Interviewer: A methionine in a loop just past a helix marks this site, alongside a patch of arginines and aspartates. The target is a pentapeptide repeat-containing protein from Salmonella enterica: MNSADLSKILEEHKVWITSMRESGSRANLRDANLRDANLRGANLRDANLRGADLRGANLRDANLRDANLCGANLCGANLRGANLRDANLRDANLCGADLRGANLRDAN

The starting binder is a nanobody: QVQLVESGGGLVQAGGSLTLSCVASGRTSSIRDMGWFRQAPGKEREFVAAIDWSDGSTNYADSVKGRFTISRDDAKNTVYLQMNSLKPEETAVYYCAALSLNYYNSGRRYNIYWGQGTQVTVSS

This is the structural model for those sequences.
Amino acid sequence: MNSADLSKILEEHKVWITSMRESGSRANLRDANLRDANLRGANLRDANLRGADLRGANLRDANLRDANLCGANLCGANLRGANLRDANLRDANLCGADLRGANLRDAN
Amino acid sequence: QVQLVESGGGLVQAGGSLTLSCVASGRTSSIRDMGWFRQAPGKEREFVAAIDWSDGSTNYADSVKGRFTISRDDAKNTVYLQMNSLKPEETAVYYCAALSLNYYNSGRRYNIYWGQGTQVTVSS
């Protein structure tokens, strides 16, 4: 996935979140290739990341609360300080992920 | 399941201040966000402010930034909107909204619940 397409998706998603879902659109990143992507501080609350390839991605301080990460590959991802509260991590690969300071309350 | 009751509306002179309150009841543990919308006569309902129920982060419409403040008392399931420096064009019915995460057979979805509204009138 090129960076221009990702930026467009994230901008629409930011509008969706900040308007209480009244405008914009939910990020659909299902099965997306996000290997080594820079997502530091990204607002990915409630985003669809099912099956996404996030190997080596920078998700430091990202807001992933309620995000669907089922089956996502997060091997080697930087998740330091990320908010993963209520995230769906079922079948996610977290091998070598950096989770220091991440909030994993009620994640599964 | 979520019921919202607004209060604090009324008549105020331009440049004045009001505080709106909204108390949530019912299935409040599912609330993810609360916020305020407004609808002036003949206009579509527009977003005013919202607060994330987990971390307290806030978002505002550009037209109210710096003048309105949203805050919460999570022990009382109450959200407040402090409105300062009010303008006549901000005359509207103000609606409290709660965004709730609900689970269904087909998965999960957000539902939005609305209060009945409170009238704010700003005289010139």
């Amino acid at each position: 996935m090129n960076s221009a397409d990702l930026s467009k998706i994230l901008e629409e998603h930011k509008v969706w979140i900040t308007s209480m879902r009244e405008s914009g659109s939910r990020a659909n990143l299902r099965d997306a290739n996000l290997r080594d992507a820079n997502l530091r501080g990204a607002n990915l609350r409630d985003a669809n990341l099912r099956g996404a390839d996030l190997r080596g991605a920078n998700l430091r301080d990202a807001n992933l609360r309620d995000a669907n990460l089922c089956g996502a590959n997060l091997c080697g991802a930087n998740l330091r300080g990320a908010n993963l509260r209520d995230a769906n991590l079922r079948d996610a690969n977290l091998c070598g992920a950096d989770l220091r300071g991440a909030n994993l309350r009620d994640a599964n | 399941q979520v019921q919202l009751v607004e209060s604090g509306g009324g008549l105020v002179q331009a440049g004045g201040s009001l505080t709106l309150s909204c108390v949530a009841s019912g299935r409040t543990s599912s609330i993810r966000d609360m916020g305020w919308f407004r609808q002036a006569p003949g206009k579509e309902r527009e977003f005013v402010a919202a607060i994330d129920w987990s971390d307290g982060s806030t978002n505002y419409a550009d037209s109210v930034k710096g003048r309105f403040t949203i805050s919460r008392d999570d022990a009382k399931n109450t959200v407040y909107l402090q409105m300062n420096s009010l303008k006549p064009e901000e005359t509207a019915v103000y609606y409290c909204a709660a965004l709730s995460l609900n689970y269904y057979n087909s998965g999960r979805r957000y539902n939005i619940y609305w209060g009945q509204g409170t009238q704010v009138t700003v005289s010139s």

How should I read the comparisons?

Designer: Structures and outcomes alike are computed, so every verdict reflects a prediction rather than a measured affinity. Each candidate is compared with the parent, the best design so far. Numbering is sequential along each chain, with no antibody scheme.

Interviewer: The binder's D33, in CDR1, forms a salt bridge with target R45. Before I order D33W, is it predicted to hurt binding?

Designer: Yes, predicted binding suffers badly. No reliable pose emerges. Tryptophan gives up the charge and is probably too bulky here.

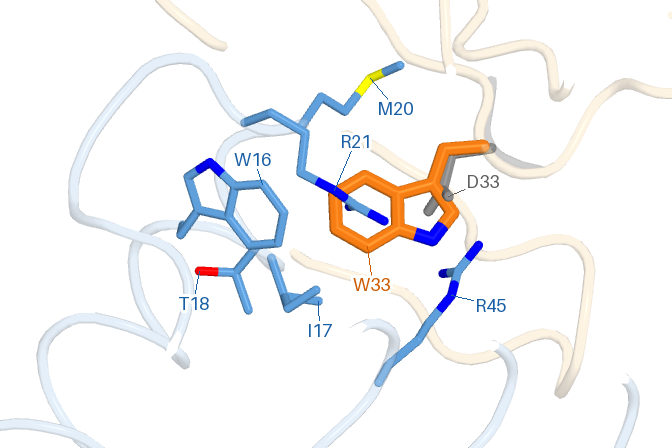
D33W laid onto the parent's pose, with the old side chain gray, the new one orange, and target residues including M20, R21 and R45 blue. The close-ups each come from a single predicted structure, whose polar contacts are dashed; the text counts only contacts that most of the models share.

Interviewer: Is modelled binding gained or reduced when D33S replaces that same aspartate?

Designer: Reduced. The placement is again uncertain. Serine adds no bulk, so the likelier trouble is that it is too short to engage target R45.

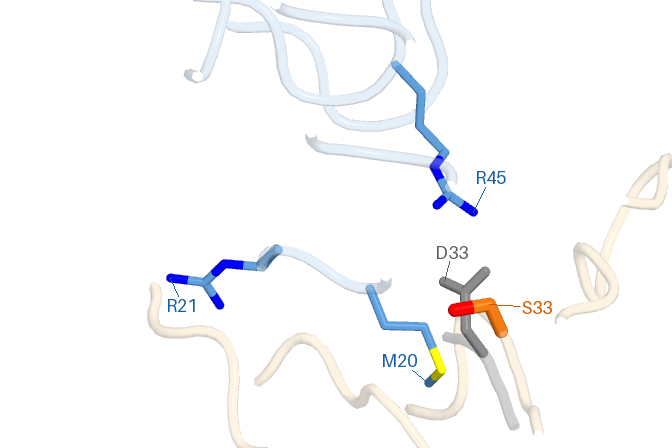
D33S with target M20, R21 and R45.

Interviewer: M34Y changes a CDR1 residue that only grazes target M20. Is predicted binding stronger or weaker?

Designer: Neither, it is about equal, and the parent stays. Tyrosine also just grazes M20. Elsewhere, the binder's own R45 pairs with target E22, and its F47 and A97 meet target T18 and M20. Binder R108 loses its salt bridge to target D46, and binder Y110 its hydrogen bond to target R21, so the changes may cancel.

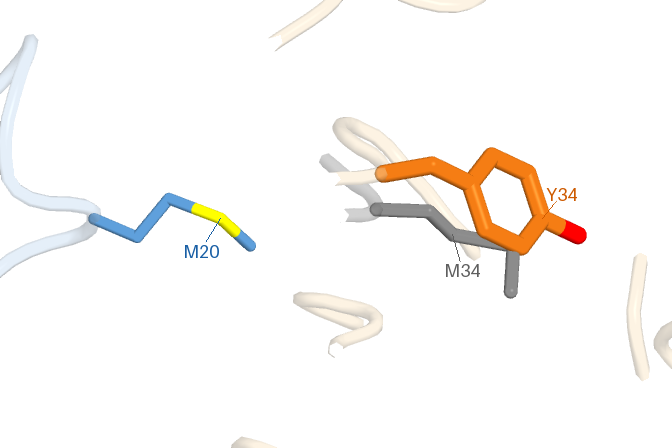
M34Y with target M20.

Interviewer: In CDR3, L101 rests against target D66. Is the L101R candidate expected to bind more tightly than the parent?

Designer: Yes, more tightly in the prediction, so it becomes the parent. Arginine keeps the contact with D66 and adds a salt bridge to it, which plausibly outweighs the loss of the bridge between binder R108 and target D46.

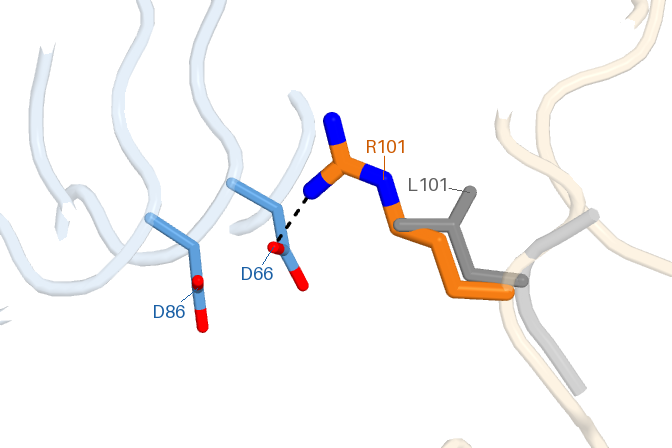
L101R with target D66 and D86.

Interviewer: Binder R32 forms salt bridges with target D66 and D86 and a backbone hydrogen bond to target R45. Binder G35 and S54 brush target M20 and R65, respectively. Do R32G, G35P and S54L together leave predicted affinity intact?

Designer: No, it drops sharply. The complex cannot be modelled with confidence. Losing the arginine's bridges is a likely cause, and proline could distort the backbone, but their effects cannot be separated.

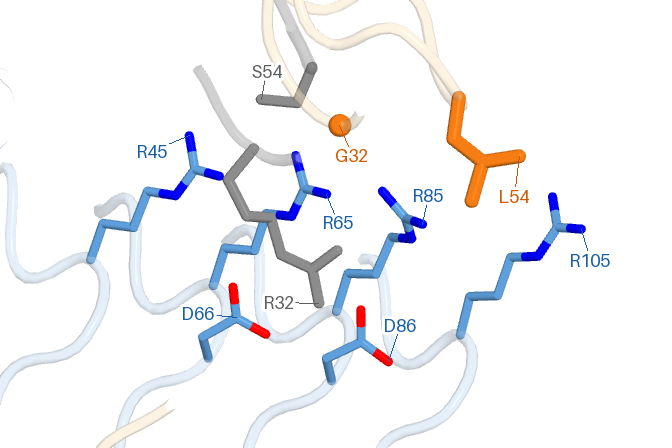
R32G and S54L with target residues including R45, R65, D66 and D86.

Interviewer: R109, in CDR3, has no lasting contact with the target. Would R109Y hurt computed binding?

Designer: No, it actually helps, and it joins L101R in the parent. Tyrosine finds no consistent partner either, so the contacts do not explain the gain.

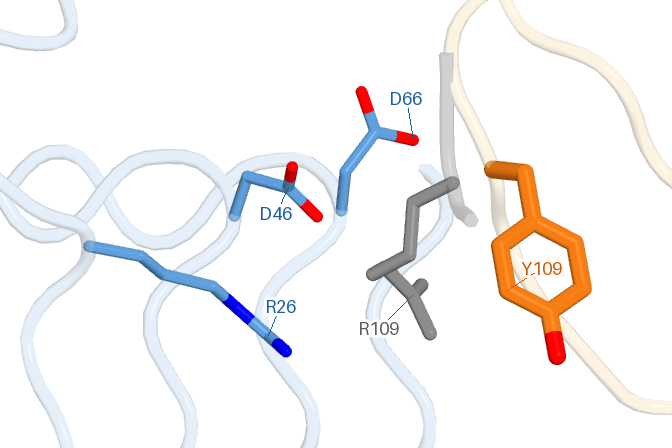
R109Y with target R26, D46 and D66.

Interviewer: In CDR3, L99 lies against target M20 and R21, R101 pairs with target D66, and I112 skims M20. Is predicted binding gained or reduced with L99E, R101L and I112Y?

Designer: Greatly reduced. There is no dependable pose to inspect. A charge beside the target's methionine may be costly, as may the lost salt bridge, but no single substitution can take the blame.

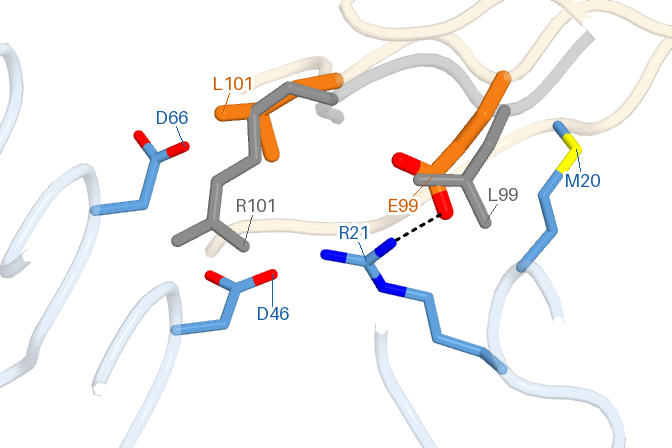
L99E and R101L with target M20, R21, D46 and D66.

Interviewer: Binder D33 now touches target M20 and pairs with target R21 and R45. Binder R101 still bridges to target D66, while N105 in CDR3 has no regular partner. With D33N, R101L and N105G, is modelled binding stronger or weaker?

Designer: Stronger, and all three are carried forward with Y109. N33 stays against M20 and hydrogen-bonds to target R45 and the backbone of target I17. L101 rests on D66, and G105 makes no persistent contact. Binder R32 regains its backbone hydrogen bond to target R45, and framework F47 meets target E22, while framework F37 leaves M20. Asparagine can donate a hydrogen bond where aspartate cannot, which may suit the end of the target's helix, though its contribution is not isolated.

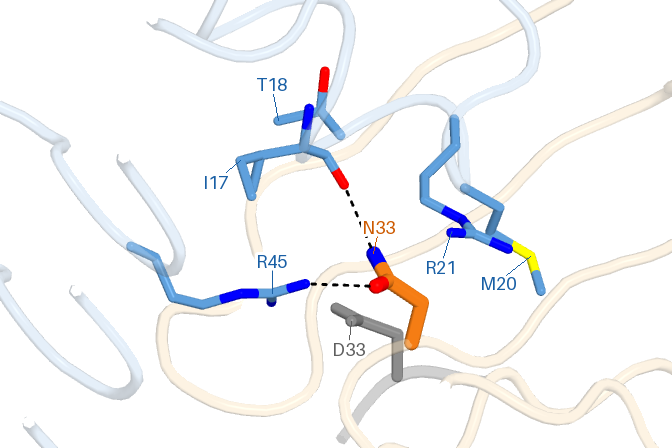
D33N with target I17, T18, M20, R21 and R45.

Interviewer: Y110, in CDR3, leans on target R21 and D46 and hydrogen-bonds to D46. Is Y110H predicted to bind more tightly than this parent?

Designer: No, far less tightly. Histidine still touches R21 and hydrogen-bonds to both D46 and target D66. However, binder L99 loses target M20, and binder R108 loses its salt bridge with D46. The larger ring may help hold those neighbours in place.

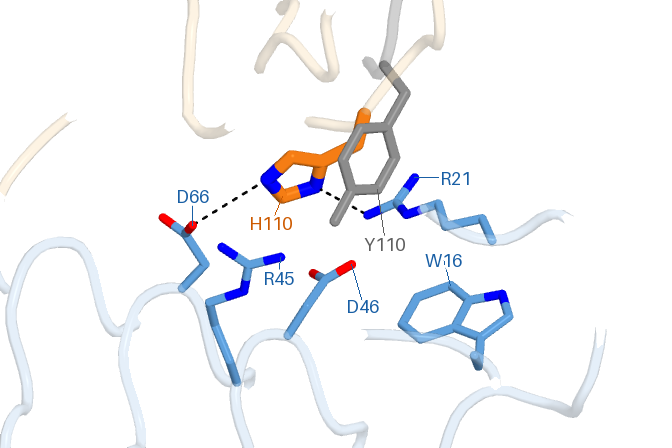
Y110H with target W16, R21, R45, D46 and D66.

Interviewer: G35, in CDR1, makes only glancing contact with target M20. Does G35I leave computed affinity intact?

Designer: No, it falls steeply. The binder finds no convincing placement, perhaps because a branched side chain takes space that the methionine needs.

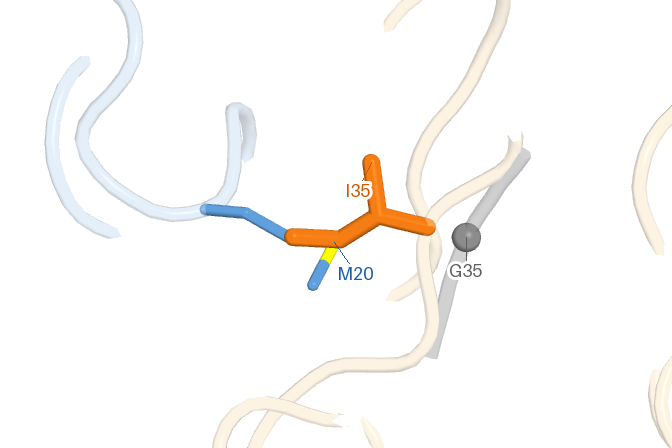
G35I laid onto the parent's pose, with target M20.

Interviewer: D55, in CDR2, just reaches target N43. Before D55E goes on the order sheet, is it expected to hurt binding?

Designer: Yes, predicted binding suffers greatly. No trustworthy pose results. The charge is unchanged, and so faint a contact does not explain the loss.

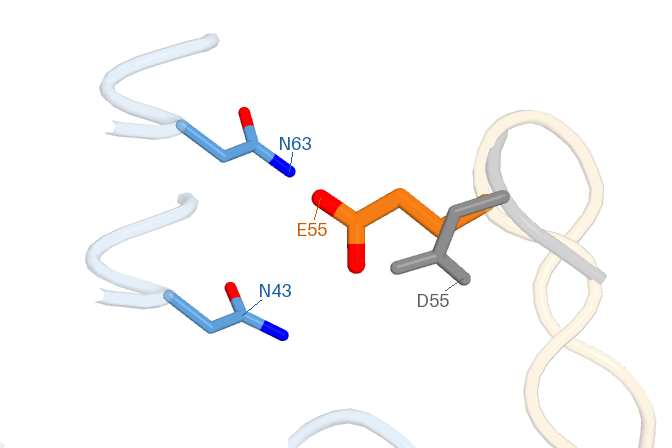
D55E laid onto the parent's pose, with target N43 and N63.

Interviewer: Binder R32 lies along target R45 and R65 while pairing with target D66 and D86. Is modelled binding gained or reduced with R32E?

Designer: Reduced, by a lot. The pose is unresolved, but glutamate would face the aspartates that arginine pairs with. Their repulsion probably outweighs any attraction to the target's arginines.

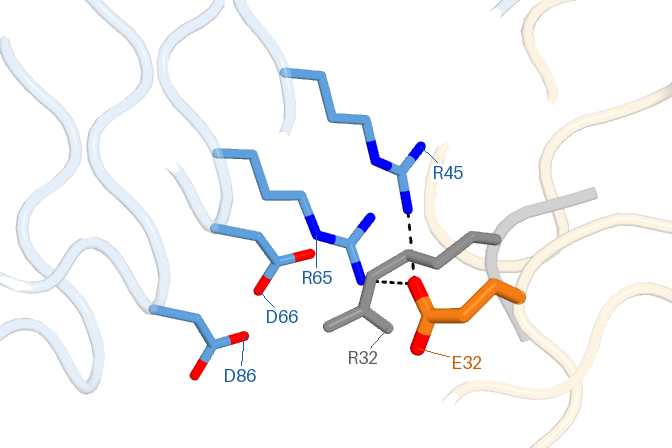
R32E with target R45, R65, D66 and D86.

Interviewer: A50, in CDR2, sits against target M20. Pick the word for predicted binding with A50Y: stronger or weaker?

Designer: Much weaker. No clear binding arrangement appears. Alanine seems to touch the methionine while leaving it room, whereas tyrosine would likely crowd it and the adjoining helix.

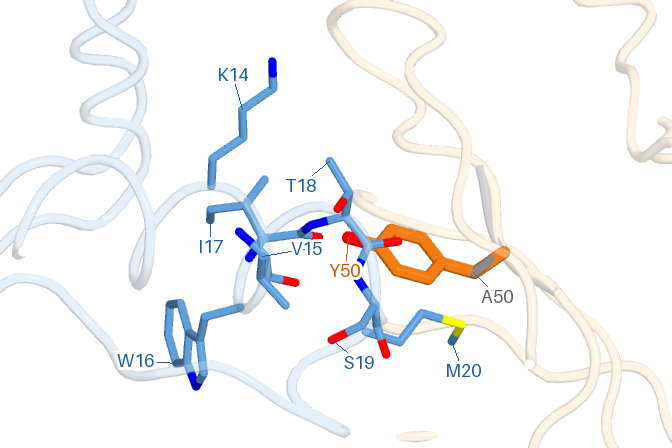
A50Y laid onto the parent's pose, with target K14 through M20.

Interviewer: Back at binder G35, on the fringe of target M20, does G35T bind more tightly than the parent in the prediction?

Designer: No, far less tightly. Its placement is unreliable. Polar threonine fares like nonpolar isoleucine, suggesting that size or branching is the problem.

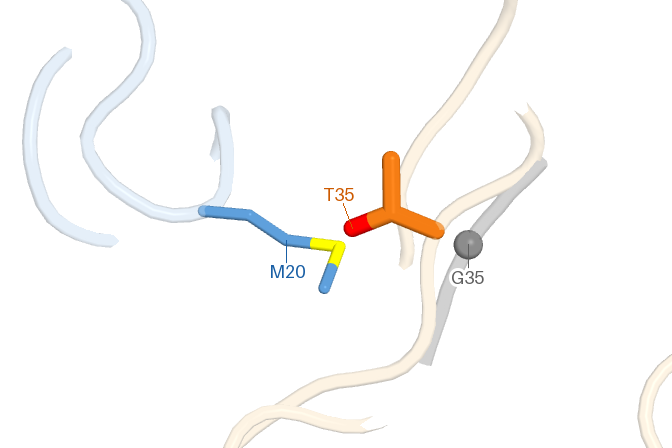
G35T laid onto the parent's pose, with target M20.

Interviewer: Binder N33 hydrogen-bonds to target I17 and R45. In CDR3, L99 contacts target M20 and R21, and Y103 hydrogen-bonds to target D66. Is predicted affinity intact with N33T, L99M and Y103I?

Designer: No, it drops heavily. There is no firm pose from which to read contacts. Threonine may not span asparagine's partners, and isoleucine lacks tyrosine's hydroxyl, but any of the three could be responsible.

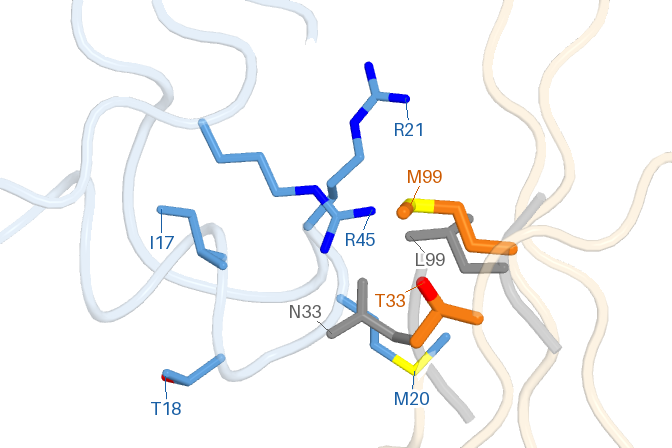
N33T and L99M with target I17, T18, M20, R21 and R45.

Interviewer: Suppose I order L99I alone, changing that leucine against target M20 and R21. Does modelled binding suffer?

Designer: Yes, severely. The docking becomes uncertain. Isoleucine is the same size and similarly hydrophobic but branches nearer the backbone, so shape probably matters here.

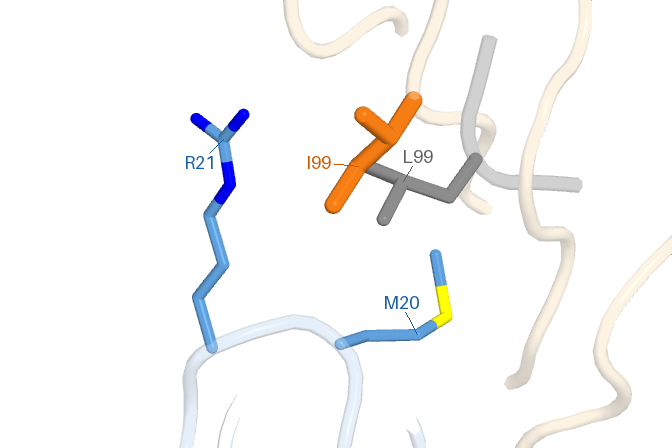
L99I with target M20 and R21.

Interviewer: R108, in CDR3, pairs with target D46 and hydrogen-bonds to the backbone of target D66, but sits near the like charge of target R26. Is predicted binding gained or reduced with R108H?

Designer: Sharply reduced. No credible complex is predicted. Histidine is shorter and mostly neutral, so it likely sacrifices more at the aspartates than it gains by easing repulsion.

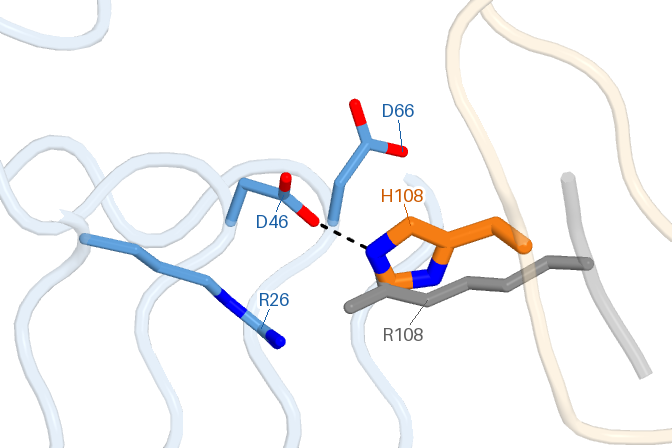
R108H with target R26, D46 and D66.

Interviewer: Binder Y109 still has no stable target contact. With Y109R, is computed binding stronger or weaker?

Designer: Stronger, and the substitution is kept. The restored arginine has no lasting contact either. The opposite change is favored in an earlier parent, so the surrounding sequence may matter, but the contacts explain neither result.

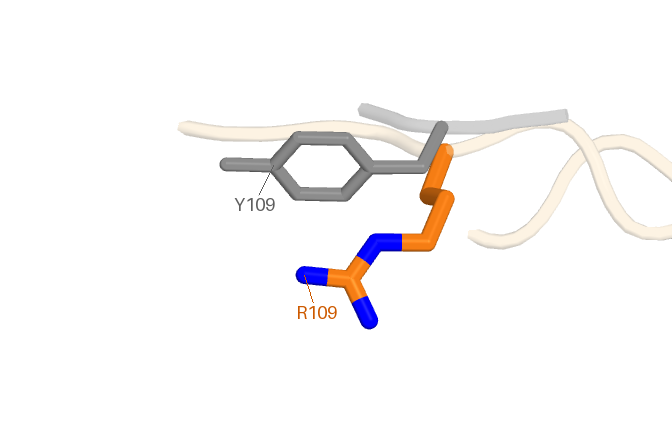
Y109R, with no target residue close enough to be drawn.

Interviewer: Which design is best overall?

Designer: That last candidate: QVQLVESGGGLVQAGGSLTLSCVASGRTSSIRNMGWFRQAPGKEREFVAAIDWSDGSTNYADSVKGRFTISRDDAKNTVYLQMNSLKPEETAVYYCAALSLNYYGSGRRYNIYWGQGTQVTVSS

Its predicted binding is far better than the start's, and its interface is modelled with confidence. Positions 101 and 109 are back to their starting residues, leaving only D33N and N105G, whose separate contributions are unknown.

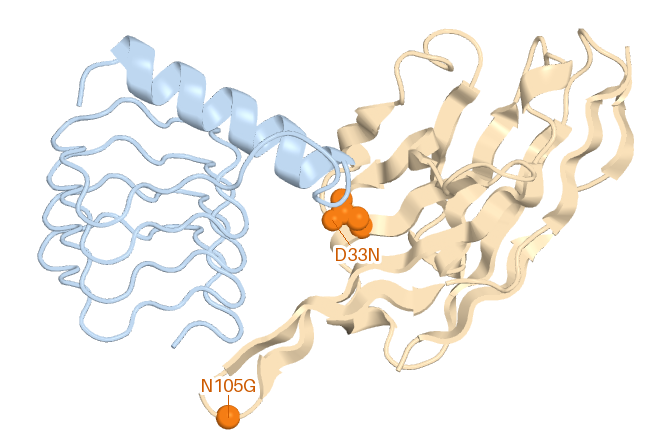
The whole final complex, with the target pale blue, the binder pale orange, and side chains that differ from the start as orange spheres.

Interviewer: So what does this target want from a binder?

Designer: Around target M20, the predictions favor a close fit from the binder: glycine at 35, alanine at 50 and leucine at 99. Asparagine at 33, favored in company with glycine at 105, links that region to target R45. Nearby, the binder's F37, F47 and N59 cover target T18, S19 and E22.

On the charged patch, they favor binder arginines at 32 and 108 and tyrosines at 103 and 110, reaching target D46, D66 and D86, while binder D52 pairs with target R45. Binder position 101 can meet D66 with leucine or arginine.

They argue against bulk at binder positions 33, 35 and 50, serine at 33, a negative charge at 32, and histidine at 108 or 110. Even D55E and L99I, conservative as they look, are predicted to cost a great deal of binding.